The target was a DUF4259 domain-containing protein from Nocardioides zeae.

Target sequence: MGTWGTGPFDNDGAADLLGEIEDGTFSFDAVEWAFDDGHLTTDGGEFAGALIELALIALEARDPSEEVADLDLDDFRAALTPDRLRWLVQQGERALSEESSEVYELWADAGEDELEEWRAATARSLTELRELV

Starting minibinder sequence: PHRFAEGIEILREAGDDREFFRLVRPLSGAIAGVYNPENLDYLDELVAIVRERLPADNPQAQFSIKRIKRHRKFLAKQLAKQAAAAQ

Folding the sequences together gives this model.
Amino acid sequence: MGTWGTGPFDNDGAADLLGEIEDGTFSFDAVEWAFDDGHLTTDGGEFAGALIELALIALEARDPSEEVADLDLDDFRAALTPDRLRWLVQQGERALSEESSEVYELWADAGEDELEEWRAATARSLTELRELV
Amino acid sequence: PHRFAEGIEILREAGDDREFFRLVRPLSGAIAGVYNPENLDYLDELVAIVRERLPADNPQAQFSIKRIKRHRKFLAKQLAKQAAAAQ
Repeated sequence: MGTWGTGPFDNDGAADLLGEIEDGTFSFDAVEWAFDDGHLTTDGGEFAGALIELALIALEARDPSEEVADLDLDDFRAALTPDRLRWLVQQGERALSEESSEVYELWADAGEDELEEWRAATARSLTELRELV
Repeated sequence: PHRFAEGIEILREAGDDREFFRLVRPLSGAIAGVYNPENLDYLDELVAIVRERLPADNPQAQFSIKRIKRHRKFLAKQLAKQAAAAQ
């Protein structure tokens, strides 16, 4: 358990967030603890990737994947104010930072090909999210 | 099996909450990744440890407990598959 692929939902952090949405208990306030450290933790990096993908799906910029297909995203979408979207872009930028991201370090340790696959996919999603801000 | 018990003792001795959460996350995943029936008990013990250590309203503790329970559910499913295949 932990991480099983390079996709935004292929990790424990994403599984936690999807669980919260399914239970009706998700809020951005409830997950802000993961972003409070100046060096972005693994939880923070995994949350950022998953939340960016969820935002793109909720704003209809991407089709839902299997993990999300049965979820009601109405409340999540309603929370995507312009300020929240800008905040999420910032967290995505932190996740991609070689100097201040544990998730970056973990992918770098996994291997050069794995790092580039994750980094490129995350960067594409971040670029798409910026266009919606 | 002895390594998970040792990991749990190290977790109980964590000096602060940041270290505690840093330790519990990989330990839970490692326990759930070994398909041994007694590992369900270790996951139940991890939930108890988080509840003893942190207030019930601590958001990170709430996430940790849900994660450990999801890992337990996954392990239980894998053990059931093994039992069915052995029949």

Binding was never measured, and every structure and outcome described here is a computational prediction.

## Candidate 1: P59D

The change P59D, in helix 4 of the binder, was predicted to be severely damaging. P59 had only grazed target residues A30 and W33, yet with aspartate in its place the complex could not be modelled reliably. A negative charge probably sat poorly beside these nonpolar groups, particularly on a target so rich in acidic residues. The starting design remained the current lead.

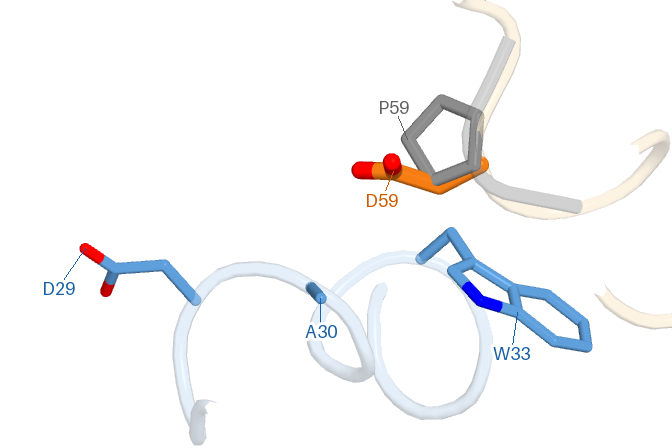
P59D near target D29, A30 and W33, with the old side chain in gray, the new one in orange and the target's residues in blue. Here and below, any dashes link polar atoms that lie close in one sampled model; some don't hold up in repeat predictions, and the text doesn't count them.

## Candidate 2: Q60D

Q60D, at the next position along helix 4, gave a much poorer predicted binder. The glutamine had rested against the ring of target W33, whereas the aspartate variant found no dependable binding position. Aspartate offers less surface to a ring, and its charge may also have been repelled by nearby target D43.

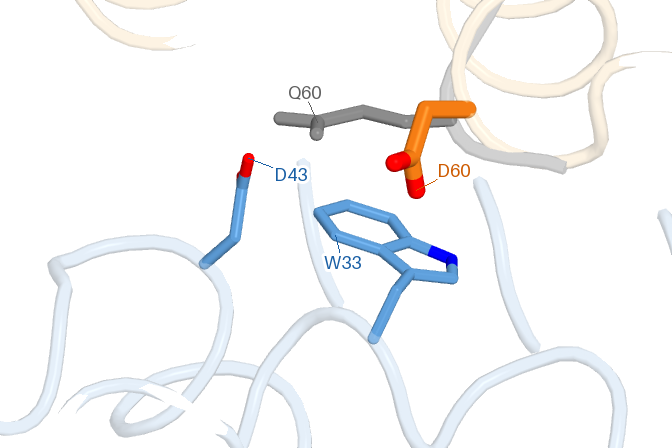
Q60D, superimposed on the lead's pose, with target W33 and D43.

## Candidate 3: Q60M

The calculation disfavored Q60M. Methionine lay against target W33 as glutamine had, and binder P59 also settled onto that ring. Lost packing therefore did not explain the result. Together with Q60D, it suggested that this position benefited from a polar end without a negative charge. Glutamine was retained.

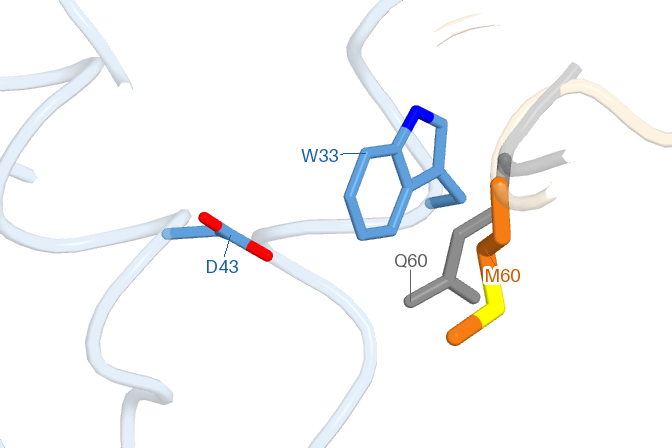
Q60M beside target W33 and D43.

## Candidate 4: K66M

With K66M, the design was predicted to bind far worse. The lysine, in helix 4, had formed a salt bridge with target E20. Methionine lay against target D16 and E20 but could not balance their charge. The effect also spread along the helix: binder R67 lost its packing against target D12, and binder R70 lost both its salt bridge and its backbone hydrogen bond to that residue. The lysine's charge thus appeared to help hold its neighbors in position, and the change was rejected.

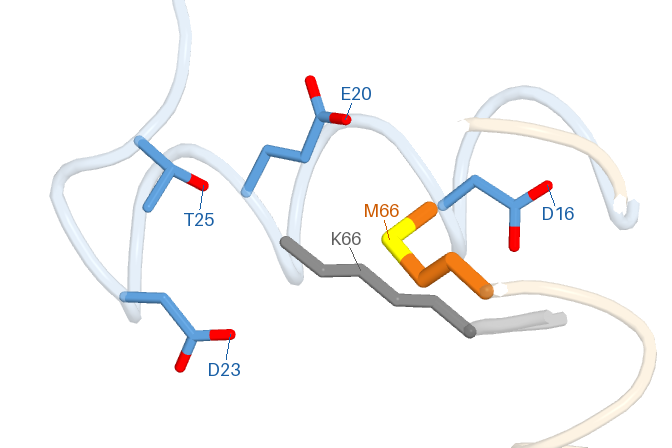
K66M with target D16, E20, D23 and T25.

## Candidate 5: A32M

A32M, in helix 2, was predicted to be tolerated, though without benefit. Alanine had just brushed target M1. The longer methionine made no lasting contact with the target, and binder H71 ceased to lie against M1. These shifts at the margin of the interface seemed to matter little, and the current lead kept its alanine.

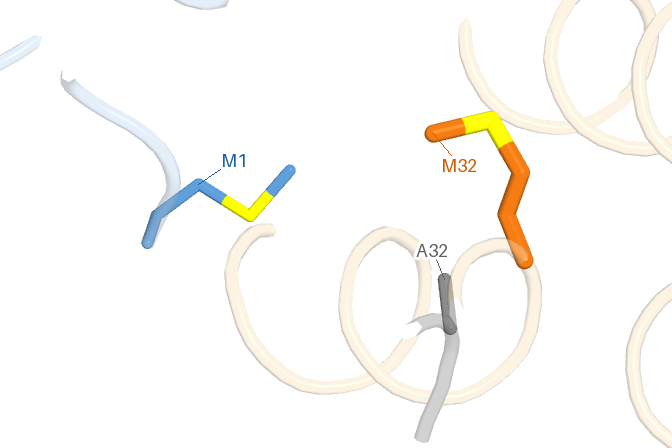
A32M near target M1.

## Candidate 6: R70K

The calculation strongly disfavored R70K. From helix 4, the arginine had formed salt bridges with target D12 and D16, hydrogen-bonded to the backbone of D12 and lain against A15. The lysine variant had no reliable placement on the target, although it carried the same charge. Arginine's broad, flat guanidinium group can donate hydrogen bonds in several directions at once, and lysine's compact amino group probably could not serve the same set of partners.

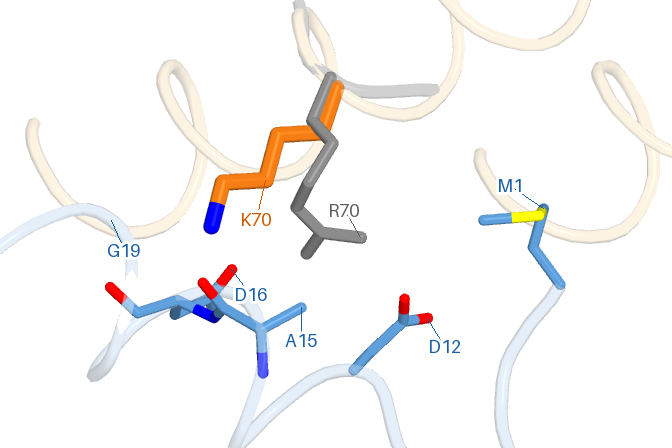
R70K, superimposed on the lead's pose, with target D12, A15 and D16.

## Candidate 7: F63R

F63R was predicted to be highly damaging. This helix 4 phenylalanine had nestled among target V31, W33 and F47, with D16 and E20 alongside. With arginine there, the model could not settle on a bound arrangement. The nearby acids might have seemed suitable partners, but entering this partly hydrophobic pocket would probably have stripped water from the charged group at too great a cost.

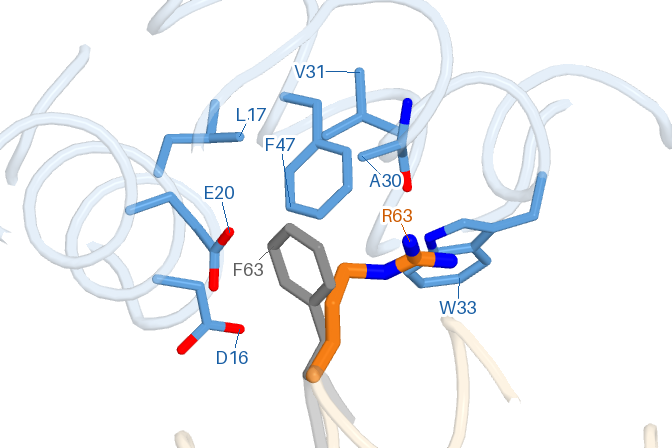
F63R, superimposed on the lead's pose, with target D16, E20, V31, W33 and F47.

## Candidate 8: F63L

F63L also produced a far poorer predicted binder. Leucine preserved the nonpolar character of the phenylalanine, but no trustworthy complex emerged to replace the ring's contacts with target V31, W33 and F47. Hydrophobicity alone was evidently insufficient. The shorter, branched side chain may have lacked the reach or shape to fit the pocket, and phenylalanine stayed in the current lead.

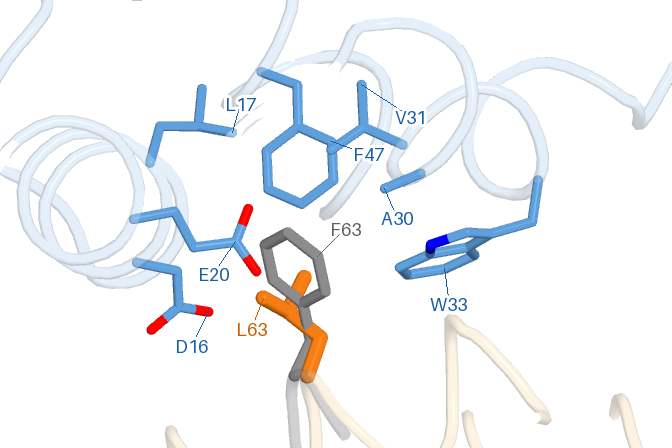
F63L among target D16, E20, V31, W33 and F47.

## Candidate 9: R18F

Predicted binding was essentially unchanged by R18F. The arginine, in helix 2, had formed a salt bridge with target D37, which phenylalanine merely skimmed. An ion pair exposed to water often contributes little, because its partners are already well solvated when apart, and that may have been the case here. The change was not adopted.

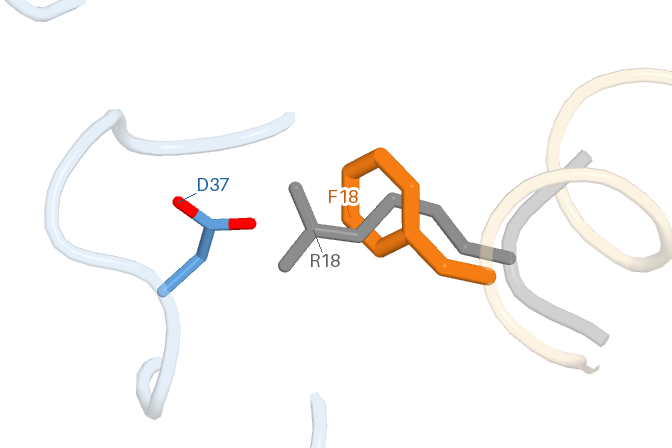
R18F beside target D37.

## Candidate 10: R67Y

The R67Y variant was predicted to bind much worse. R67, in helix 4, had lain along target D12 and D16 while forming salt bridges with D16 and D43. Tyrosine left the binder without a well-defined position on the target. Its neutral, rigid ring presumably could neither offset this cluster of negative charges nor bend to reach between them, so arginine was kept.

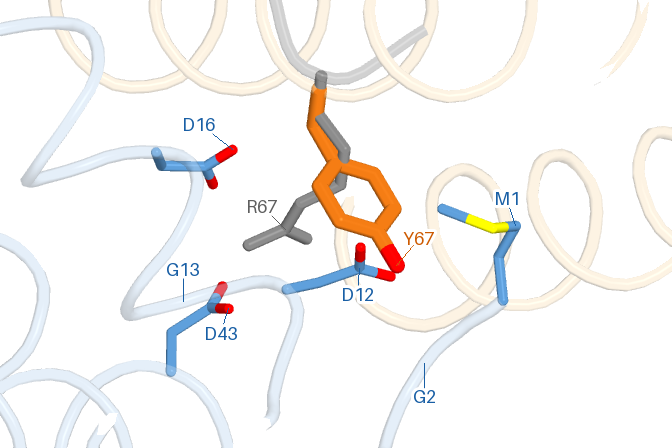
R67Y, superimposed on the lead's pose, with target D12, G13, D16 and D43.

## Candidate 11: I68L

The calculation was indifferent to I68L. Although this position lay in helix 4 directly after R67, neither isoleucine nor leucine made persistent contact with the target. Exchanging one nonpolar isomer for the other apparently left the binding face undisturbed, and the current lead stood.

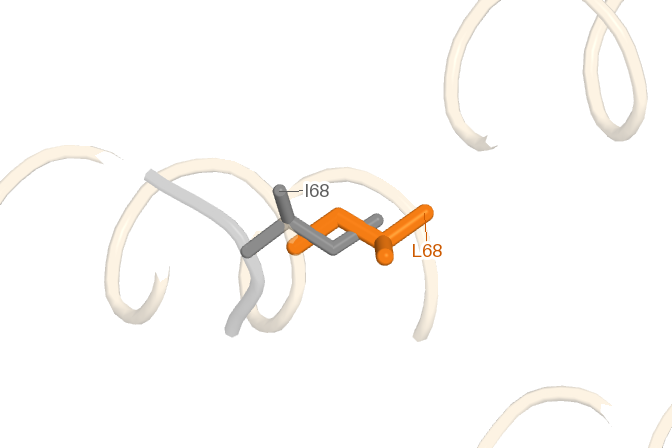
I68L, with no target residue close enough to be drawn.

## Candidate 12: R18H

R18H was predicted to be tolerated, with no gain over the current lead. Histidine, shorter than arginine and usually uncharged, gave up the salt bridge to target D37 and made only glancing contact with it. As with R18F, the result implied that this pairing was dispensable. The change was not carried forward.

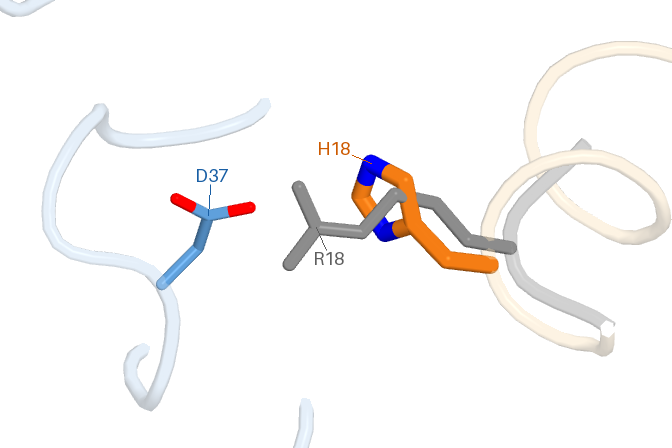
R18H beside target D37.

## Candidate 13: F63M

F63M was favored by the calculation and became the current lead. Methionine retained the phenylalanine's contacts with target D16, E20, W33 and F47, though not with V31. Elsewhere, binder R25 came to lie against target D43, and binder P59 against target A30.

Methionine is uncharged, unlike arginine, and longer and more flexible than the branched leucine. It may therefore have adapted to the pocket while letting the surrounding binder residues sit closer than the rigid phenyl ring had allowed. Taken together, the variants at this position pointed to a need for both nonpolar character and a suitable shape.

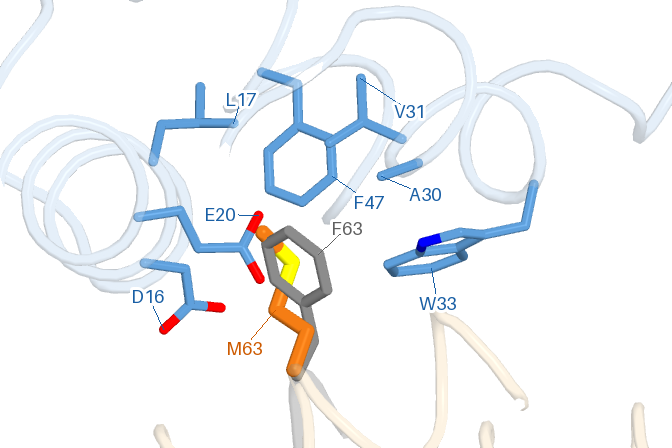
F63M among target D16, E20, V31, W33 and F47.

## Candidate 14: Q60R

Adding Q60R gave a better predicted binder, which took over as the current lead with F63M retained. Arginine lay against target W33, as glutamine had, while binder R25 lost its packing against target T42. No new salt bridge appeared, so the contacts alone did not account for the gain. A positive group can interact favorably with a tryptophan ring, however, and would complement the acidic surface nearby. That interpretation also fitted the earlier variants, in which nonpolar methionine was disfavored and negative aspartate much more so.

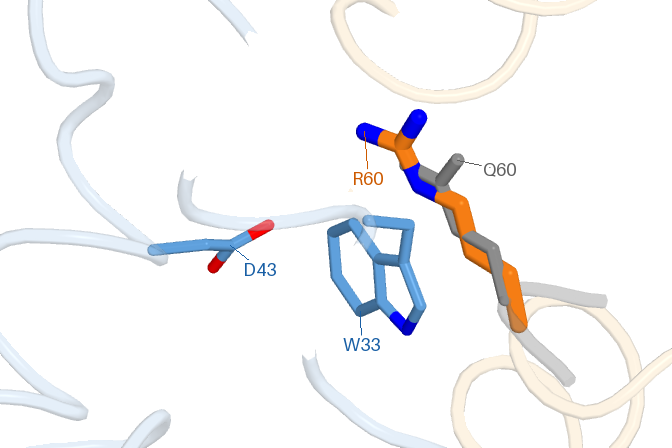
Q60R beside target W33 and D43.

## Candidate 15: G33D

G33D, in helix 2 of the binder, was predicted to be neutral. Glycine had made no regular contact with the target, whereas aspartate formed a hydrogen bond to the backbone of target M1. The cost of removing water from the carboxylate, or of bringing it toward an acidic protein, may have cancelled the benefit. The change was left out.

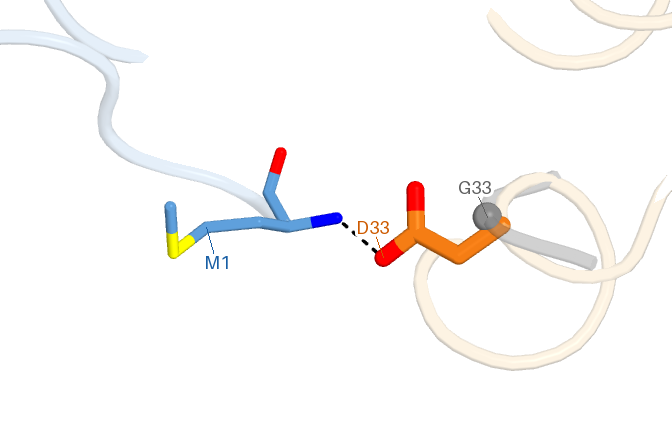
G33D near target M1.

## Candidate 16: R25E

The charge reversal R25E, in helix 2, was predicted to be damaging. Arginine had formed salt bridges with target D43 and E46, and glutamate instead placed a negative charge close to D43. Binder R60 now paired with D43, which may have cushioned the loss, but repulsion in place of attraction most likely explained the decline. The current lead kept R25.

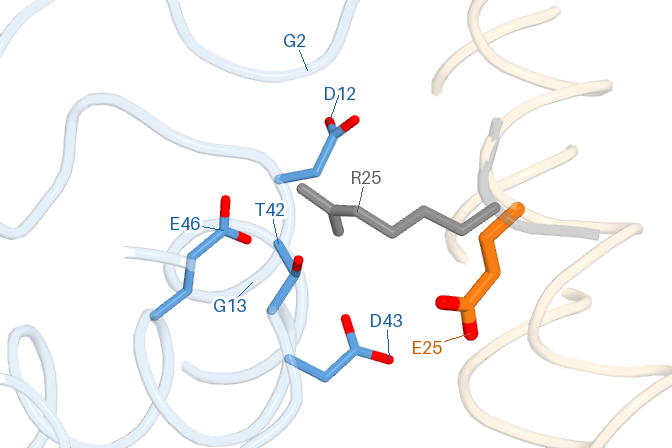
R25E with target T42, D43 and E46.

## Candidate 17: R18T

The R18T variant was predicted to bind about as well as the current lead. The small threonine abandoned the salt bridge to target D37 and had no stable target contact, while binder R25 regained its packing against target T42. Phenylalanine, histidine and threonine had now all been tolerated, suggesting that the target asked little of this position. Arginine remained in place.

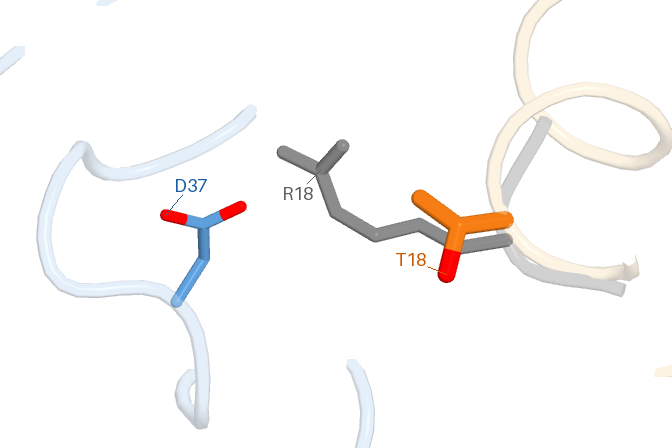
R18T near target D37.

## Candidate 18: R70H

R70H was heavily disfavored by the calculation. The arginine's network with target D12, A15 and D16 gave way to a complex that could not be predicted with any certainty. Histidine lacked both the length and the dependable charge of arginine. Since lysine had fared similarly, the guanidinium group itself appeared to be required, and R70 was kept.

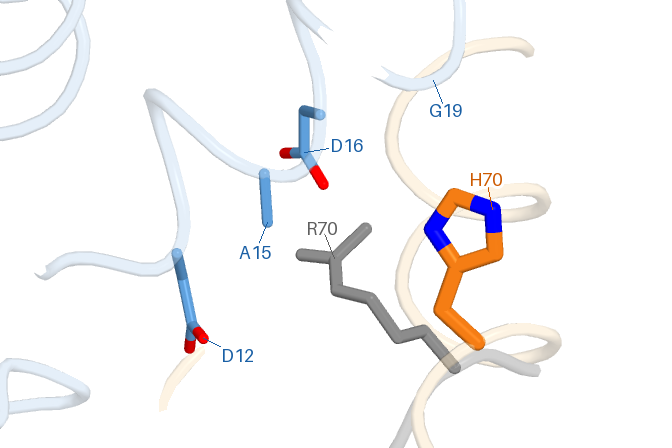
R70H, superimposed on the lead's pose, with target D12, A15 and D16.

## Candidate 19: L54I

L54I, in a loop of the binder, was predicted to be advantageous and was added to the current lead. Neither leucine nor isoleucine engaged the target consistently, but binder R25 gained a salt bridge with target D16. Any effect was therefore probably indirect. Isoleucine branches closer to the backbone and may have subtly repositioned the helices, although the contacts did not reveal a mechanism.

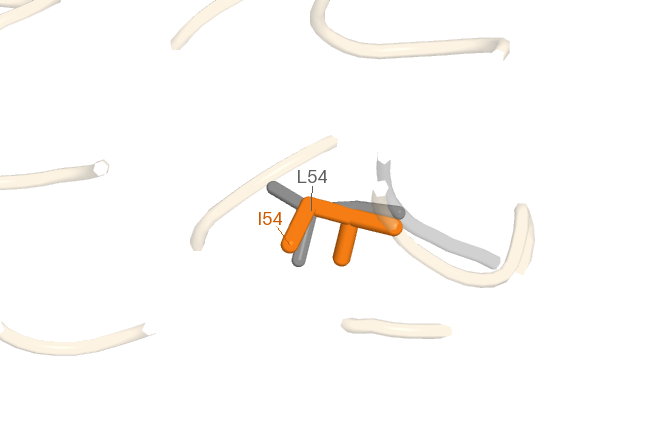
L54I, with no target residue close enough to be drawn.

## The resulting design

The best design overall was L54I/Q60R/F63M. It was predicted to bind far better than the starting design, and its interface was modelled with confidence.

Final sequence: PHRFAEGIEILREAGDDREFFRLVRPLSGAIAGVYNPENLDYLDELVAIVRERIPADNPRAQMSIKRIKRHRKFLAKQLAKQAAAAQ

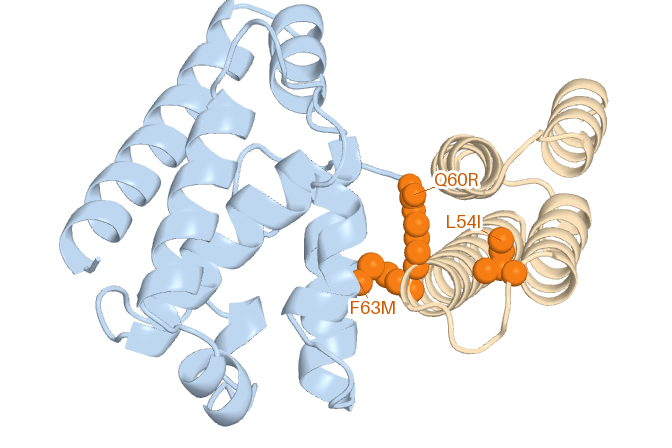
The whole final complex, with the target in pale blue, the binder in pale orange and the side chains that differ from the start as orange spheres.

## What the predictions favored

The predictions favored a binder that met the target's acidic surface with positive side chains, chiefly from helix 4. R70 engaged target D12 and D16, and neither lysine nor histidine could stand in for it. Binder R67 bridged target D16 and D43, while binder K66 paired with target E20 and, in the final model, D23. From helix 2, R25 joined in at target D16 and D43.

Amid these charges, binder position 63 called for a nonpolar side chain able to fit against target F47, with methionine preferred to phenylalanine. Arginine was the best residue tried at binder position 60, against target W33, and the neighboring P59 rested on target A30. Away from the interface, isoleucine was preferred to leucine at binder position 54. Binder positions 18, 32, 33 and 68 accepted the changes tried without benefiting. The contacts of binder H71 and F74 with target M1, and of binder R22 with target D37 and E102, were present in the final model, but those binder positions were never varied.

The calculations argued against acidic residues at binder positions 25, 59 and 60, against methionine at 60, and against removing the positive charge at 66 or 67. They also disfavored arginine or leucine at 63 and, at 70, even a substitution that preserved the charge.